User: What is the target, and where does the binder sit?

Advisor: It is a GCN5-related N-acetyltransferase from Eubacteriales. The binder, a nanobody, covers a helix and the neighbouring strands and loops. All structures and outcomes here are computed predictions, with no assay behind them.

User: These are the sequences, each numbered sequentially rather than by an antibody scheme.

Target: MNIKLVHTISVEDYNDLRSGVGWETLENEQAQRGIENTYYLVAAIKDERTIGLTRVISDGGYIALIADVIVNPDYQGQGIGKMLVEDALTFIETHLGKDELMVMVNLMAAKGKEKFYEKCGLRVRPNNEAGAGMCLYFNKK

Starting nanobody: QVQLQESGGGLVQAGGSLRLSCAVSGIDLSINAMYWYRQAPGKQRELVAIIFTDDSTFYADSAKGRFTISRDNTKNTVYLQMDNLKPEDTAVYYCNAFYKKKDYWGQGTQVTVSS

Predicted starting complex, target first:
């Protein structure tokens, strides 16, 4: 298996990964702005095909959001998702948590993926200290 | 200034072992993930192994069970122990880091496995 990691992605590949897991594709300009403003991006390429992605959204301060944890269904179950999330967490620790600075890392787990993220070191909400995550969609089809 | 310098390559017979080293300066290994890649003649560079800051690892299928990535934070050095080497493992091996949004590569070390 010939895998390499890269730190950018085309809009076409990004939308292909999204559609491959049943998510809506994004309008090109919206996708491009998101990619360009991503604080850290790691993508896995196998045989010149982008097969996995993780993005870190942050302003460089104490808050980081891990988003778009996607692995092409044909390549799931091989540890690629965990590797990408661990790579993102390590980047966050190194670059945002430098000098022992506190960083809060958030994500919105897909239903049924909570144990996967717990194994990566994240805590499920709600819990004794924190309430549930919250989301809202505008213009969802 | 970030520098990565590989060593420990060489010629080895099939079934043998080698230990590669990557001396790192300008990046603190205790807080940065490190990668080994390899490139065989006429092929694209491919990921071999990752070590994360908590010592968890990832291995490409070609490396699982035969190769072990490790590090010594006091020496700021990353290792790749390669056992049961096969002719297909012949390649230039590179250590790599992604730091401050830039890829850094060593010069590479040649591993040649004869039958």
């Amino acid at each position: 298996m010939n895998i390499k990691l890269v730190h950018t992605i085309s809009v076409e590949d990004y939308n292909d990964l999204r559609s491959g897991v049943g998510w809506e594709t994004l309008e090109n300009e919206q996708a491009q702005r998101g990619i360009e403003n991503t604080y850290y991006l790691v993508a896995a390429i196998k045989d010149e095909r982008t097969i996995g992605l993780t993005r870190v959204i942050s302003d460089g301060g104490y808050i980081a959001l891990i988003a778009d944890v996607i692995v092409n269904p044909d390549y799931q179950g091989q540890g690629i998702g965990k590797m990408l999330v661990e790579d993102a967490l390590t980047f966050i620790e190194t670059h945002l948590g430098k000098d022992e600075l506190m960083v809060m890392v958030n994500l919105m787990a897909a239903k049924g993926k909570e144990k996967f993220y717990e194994k990566c070191g994240l805590r499920v909400r709600p819990n004794n200290e924190a309430g549930a995550g919250m989301c809202l969609y505008f213009n969802k089809k | 200034q970030v520098q990565l310098q590989e060593s420990g390559g060489g010629l080895v017979q099939a079934g043998g072992s080698l230990r590669l080293s990557c001396a790192v300066s300008g990046i603190d290994l205790s807080i940065n993930a490190m990668y080994w890649y390899r490139q065989a003649p006429g092929k694209q560079r491919e990921l071999v192994a990752i070590i994360f800051t908590d010592d968890s690892t990832f291995y490409a299928d070609s490396a699982k069970g035969r190769f072990t990535i490790s590090r010594d934070n006091t020496k700021n050095t990353v290792y790749l122990q390669m056992d049961n080497l096969k002719p297909e493992d012949t390649a230039v091996y590179y250590c790599n880091a992604f730091y401050k949004k830039k890829d850094y590569w060593g010069q590479g070390t040649q591993v040649t496995v004869s039958s």

Binder Phe98, in CDR3, lies against target His7, Tyr40 and Phe91. After Phe98 to Tyr, is binding tighter or weaker?

Advisor: Much tighter, the predictions say, so this becomes the working design. Tyrosine keeps the same neighbours, and the contacts don't explain the gain.

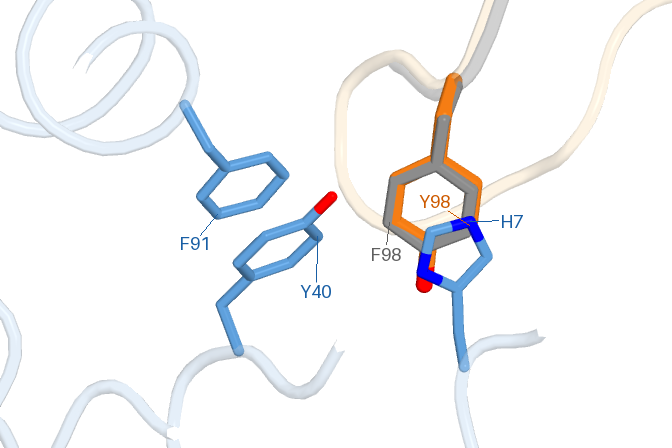
Phe98 to Tyr beside His7, Tyr40 and Phe91, with the old side chain gray, the new one orange and target residues blue. The close-ups each come from a single predicted structure, whose polar contacts are dashed; some don't hold up in repeat predictions, and the text doesn't count them.

User: In CDR2, Phe52 touches target Glu86 and Asp87, and Phe58 touches Met83. Lys100's backbone hydrogen-bonds to target His95. Does combining Phe52 to Tyr, Phe58 to Trp and Lys100 to Pro match, exceed or fall short of the working design?

Advisor: It is predicted to fall far short, with no reliable placement on the target. Larger rings may crowd the helix, or proline may distort CDR3.

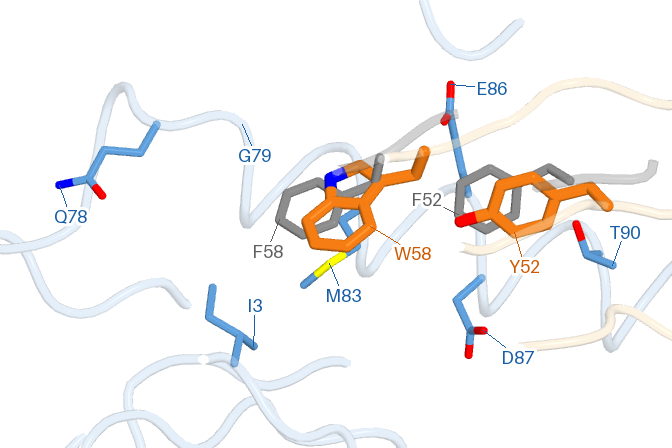
Phe52 to Tyr and Phe58 to Trp near target Met83, Glu86 and Asp87.

User: Binder Thr53 rests on target Thr90 and hydrogen-bonds to Glu93. Summarise the effect of Thr53 to Ile.

Advisor: Greatly reduced predicted binding. Isoleucine touches Glu93 but cannot hydrogen-bond to it, a likely cause. Binder Lys101 also loses its bond to target Tyr39's backbone.

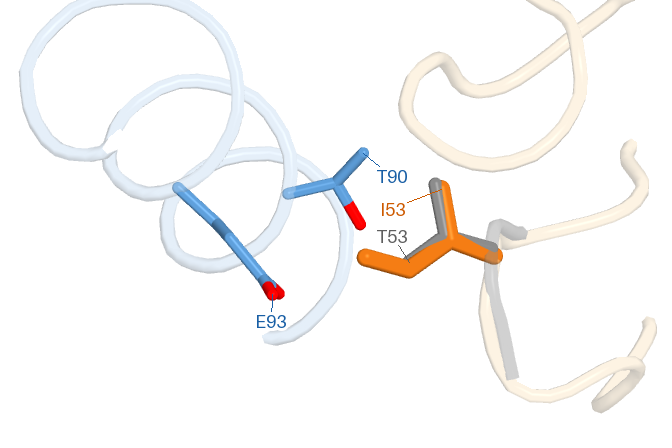
Thr53 to Ile beside target Thr90 and Glu93.

User: Tell me what Phe52 to Lys, Phe58 to Val and Tyr98 to Leu do to affinity, replacing the rings on the target helix and by His7.

Advisor: They lower predicted affinity sharply, leaving the pose uncertain. Losing three aromatic rings probably removes too much packing surface.

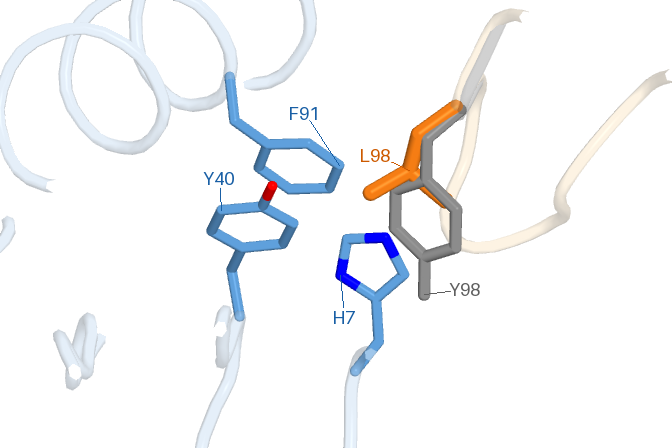
Tyr98 to Leu, laid onto the earlier design's pose, by target His7, Tyr40 and Phe91.

User: Binder Ile31, in CDR1, and Lys100 make backbone hydrogen bonds to target Thr94 and His95 respectively. After Ile31 to Arg and Lys100 to Glu, is binding stronger or weaker?

Advisor: Stronger in the predictions, and both edits join the working design. Those bonds remain, and Arg31 adds others to the backbone of target Glu93 and Gly97. Arginine suits the exposed carbonyls at a helix end, while Glu100 may relieve repulsion from target Lys98. Either could be responsible.

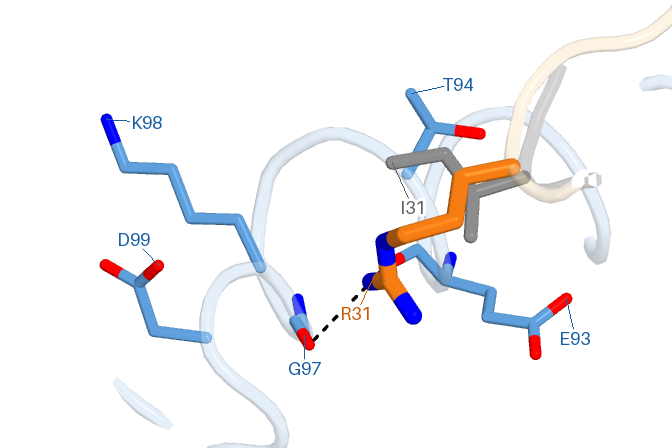
Ile31 to Arg near target Glu93, Thr94 and Gly97.

User: Take Thr53 again, against target Thr90 and Glu93. Does Thr53 to Ser retain, exceed or fall short of the working design's binding?

Advisor: It is predicted to roughly retain it, and is not adopted. Serine loses the Thr90 packing but keeps the Glu93 bond, suggesting that the hydroxyl matters more than the methyl. Binder Asp54 now sits near the like-charged target Glu86, and Asp61 leaves target Met1.

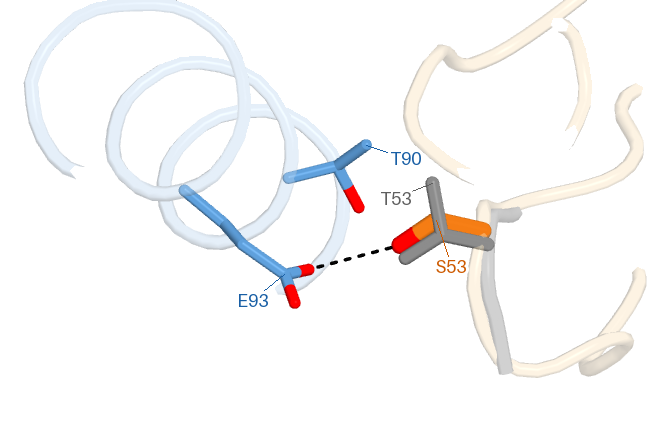
Thr53 to Ser beside target Thr90 and Glu93.

User: Binder Asn32 grazes target Thr90, Thr94 and His95, Phe58 lies on Met83, and Tyr99 on Thr94. What follows from Asn32 to Ala, Phe58 to Ile and Tyr99 to Ser?

Advisor: Far weaker predicted binding, without a dependable pose. All three side chains shrink, plausibly stripping packing from both ends of the helix.

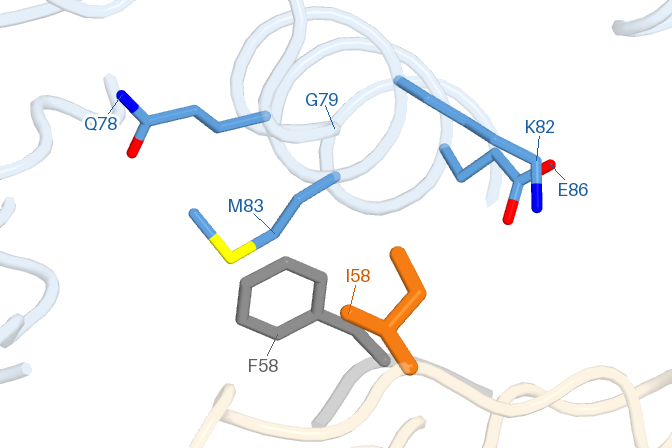
Phe58 to Ile near target Gly79, Lys82 and Met83.

User: What do Asn32 to Gly and Phe52 to Ile do to affinity, given Asn32's light contacts and Phe52's place on target Glu86 and Asp87?

Advisor: Predicted affinity drops steeply, and no clear pose emerges. Glycine may loosen CDR1, or isoleucine may cover the helix less well than a flat ring.

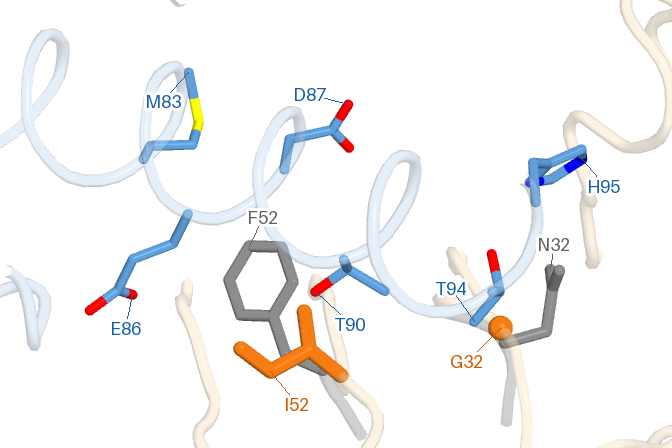
Phe52 to Ile and Asn32 to Gly near target Glu86, Asp87, Thr90 and Thr94.

User: Binder Arg31 bonds to the helix end, and Thr53 to target Glu93. After Arg31 to Asn and Thr53 to Lys, is binding tighter or looser?

Advisor: Looser, as modelled. Lys53 forms a salt bridge with Glu93, and Phe52 gains contact with Met83, but Asn31 keeps only the backbone bond to Thr94. The gains apparently don't repay losing arginine's reach, threonine's fit, or both.

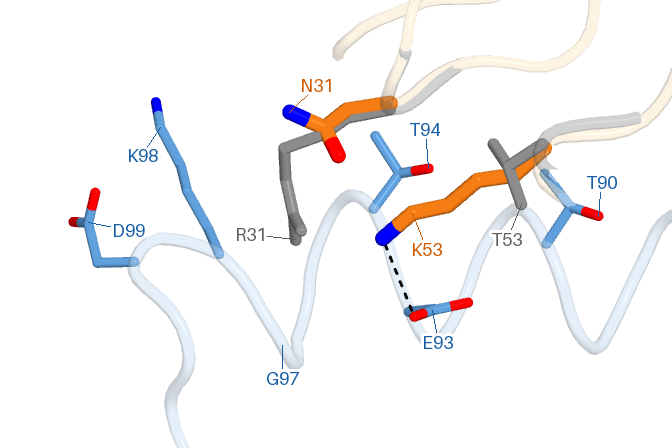
Arg31 to Asn and Thr53 to Lys near target Glu93, Thr94 and Gly97.

User: Binder Phe58 covers target Met83, and Glu100's backbone holds His95. How does the variant with Phe58 to Leu and Glu100 to Gln compare with the working design?

Advisor: It falls well short in the predictions, with no trustworthy pose. Every variant replacing Phe58 has fared this way, hinting that its ring suits methionine, though each carries other edits too.

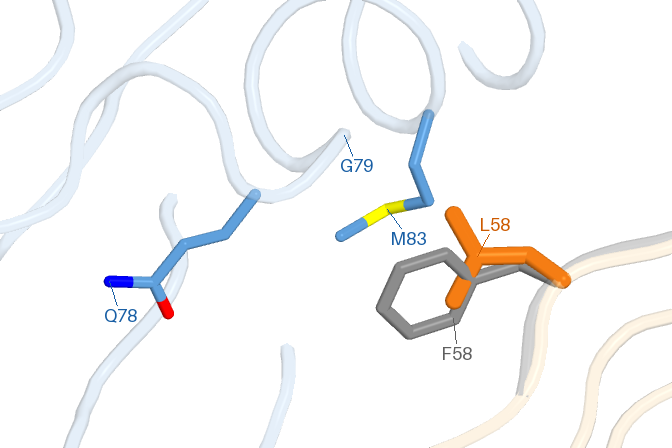
Phe58 to Leu, laid onto the earlier design's pose, near target Gln78, Gly79 and Met83.

User: Binder Ile50, in CDR2, also presses on target Met83. Summarise the consequence of Ile50 to Leu.

Advisor: Much poorer predicted binding, and the placement becomes unreliable. The two residues are the same size, so shape probably matters: branching next to the backbone may fit this spot better.

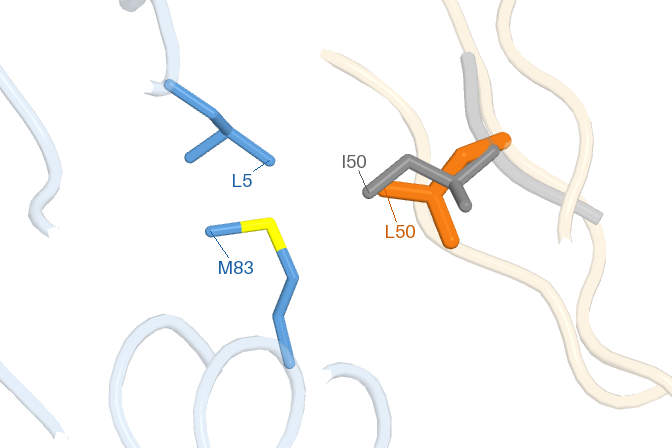
Ile50 to Leu near target Leu5 and Met83.

User: Binder Asp28 and Asp54 have no stable target contacts, while Thr53 meets Thr90 and Glu93. Tell me what Asp28 to Lys, Thr53 to Ser and Asp54 to Ser do to affinity.

Advisor: They raise predicted affinity, and all three enter the working design. Lys28 brushes target Asp99, Ser53 keeps the Glu93 bond, and Ser54 makes no lasting contact. Binder Phe52 adds packing on Met83, and Ser56 bonds to Glu86. Since Thr53 to Ser alone changes little, removing negative charge near an acidic surface is a plausible explanation.

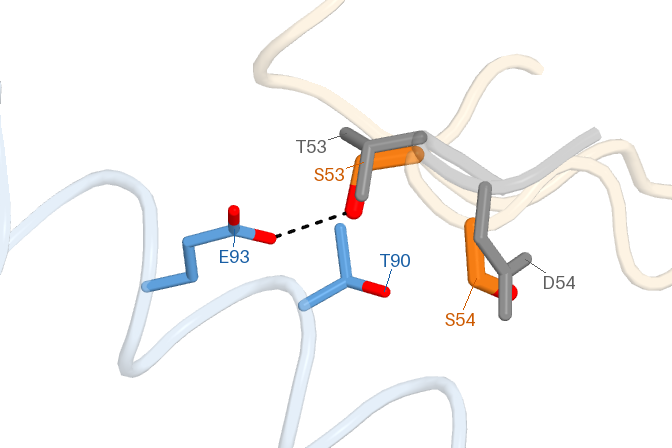
Thr53 to Ser and Asp54 to Ser, with target Thr90 and Glu93.

User: Binder Ala33 skims target Thr90, Ser56 bonds to Lys82 and Glu86, and Glu100's backbone to His95. Do Ala33 to Leu, Ser56 to Thr and Glu100 to Leu strengthen or weaken binding?

Advisor: They are predicted to weaken it greatly, leaving no convincing pose. Leu33 may not fit against the helix, though the other edits could contribute.

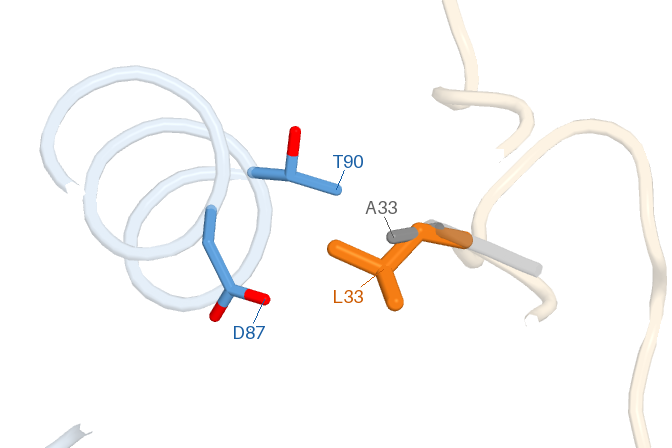
Ala33 to Leu near target Asp87 and Thr90.

User: Binder Asn32 grazes target Thr90 and Thr94, Ile50 touches Met83, and Phe52 spans Met83, Glu86 and Asp87. Does combining Asn32 to Leu, Ile50 to Thr and Phe52 to Gln match, beat or trail the working design?

Advisor: It trails in predicted binding. Leu32 still only grazes the helix. Gln52 and Ser53 gain bonds to Thr90, but Gln52 leaves Met83 and Thr50 hardly reaches it. New polar contacts seem not to replace that hydrophobic cover.

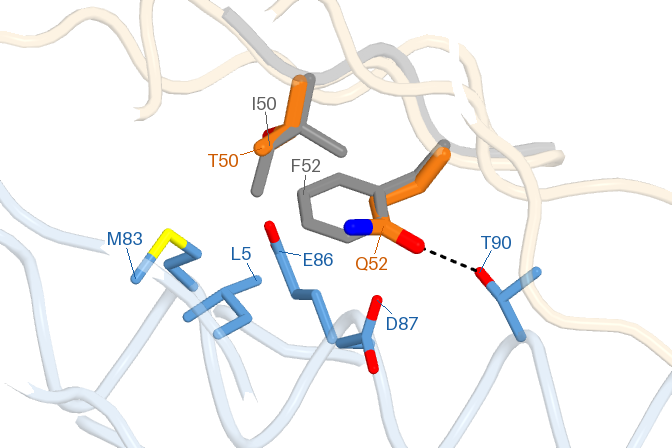
Phe52 to Gln and Ile50 to Thr near target Met83, Glu86, Asp87 and Thr90.

User: Binder Tyr35 lies on target Leu5 and hydrogen-bonds to Asp87. What is the effect of Tyr35 to Val?

Advisor: Reduced predicted binding. Valine loses both contacts, presumably because it is short and lacks a hydroxyl. A new bond from binder Ser54 to target Glu86 does not appear to compensate.

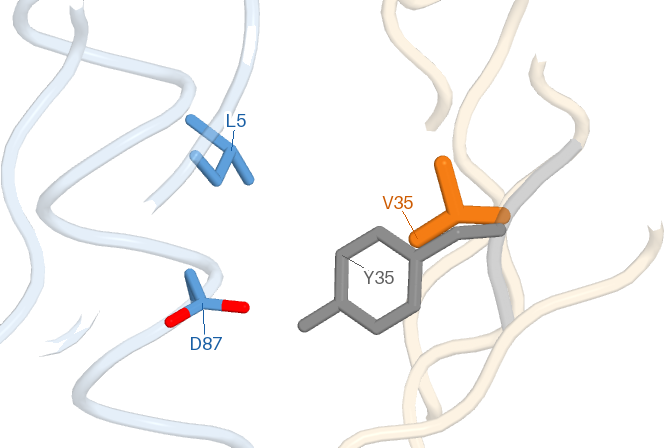
Tyr35 to Val near target Leu5 and Asp87.

User: Which design comes out best?

Advisor: The one carrying Asp28 to Lys, Ile31 to Arg, Thr53 to Ser, Asp54 to Ser, Phe98 to Tyr and Lys100 to Glu. It is predicted to bind far better than the start, with a confidently modelled interface.

Final nanobody: QVQLQESGGGLVQAGGSLRLSCAVSGIKLSRNAMYWYRQAPGKQRELVAIIFSSDSTFYADSAKGRFTISRDNTKNTVYLQMDNLKPEDTAVYYCNAYYEKKDYWGQGTQVTVSS

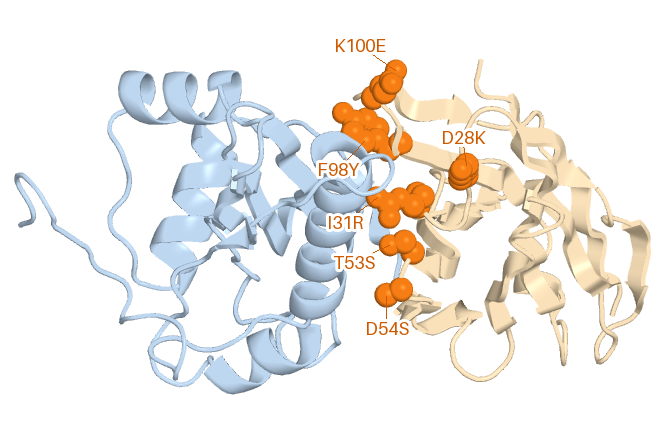
The final complex, with the target pale blue, the binder pale orange and side chains that differ from the start as orange spheres.

User: What does this target want from a binder?

Advisor: The predictions favor hydrophobic cover for target Met83 from binder Ile50, Phe52 and Phe58. They favor tyrosine at binder position 98, against His7, Tyr40 and Phe91, and at 35, bridging Leu5 and Asp87. Small hydroxyl side chains at 53 and 56 suit the helix's glutamates. Arg31, Glu100, Lys28 and Ser54 are favored too, though only tested in combinations. Framework Tyr37 and Leu47, never varied, hold the target's first strand.

The predictions argue against leucine at 50, isoleucine at 53 and valine at 35. Less certainly, they discourage replacing the CDR2 phenylalanines or placing extra acidic residues near the target's own.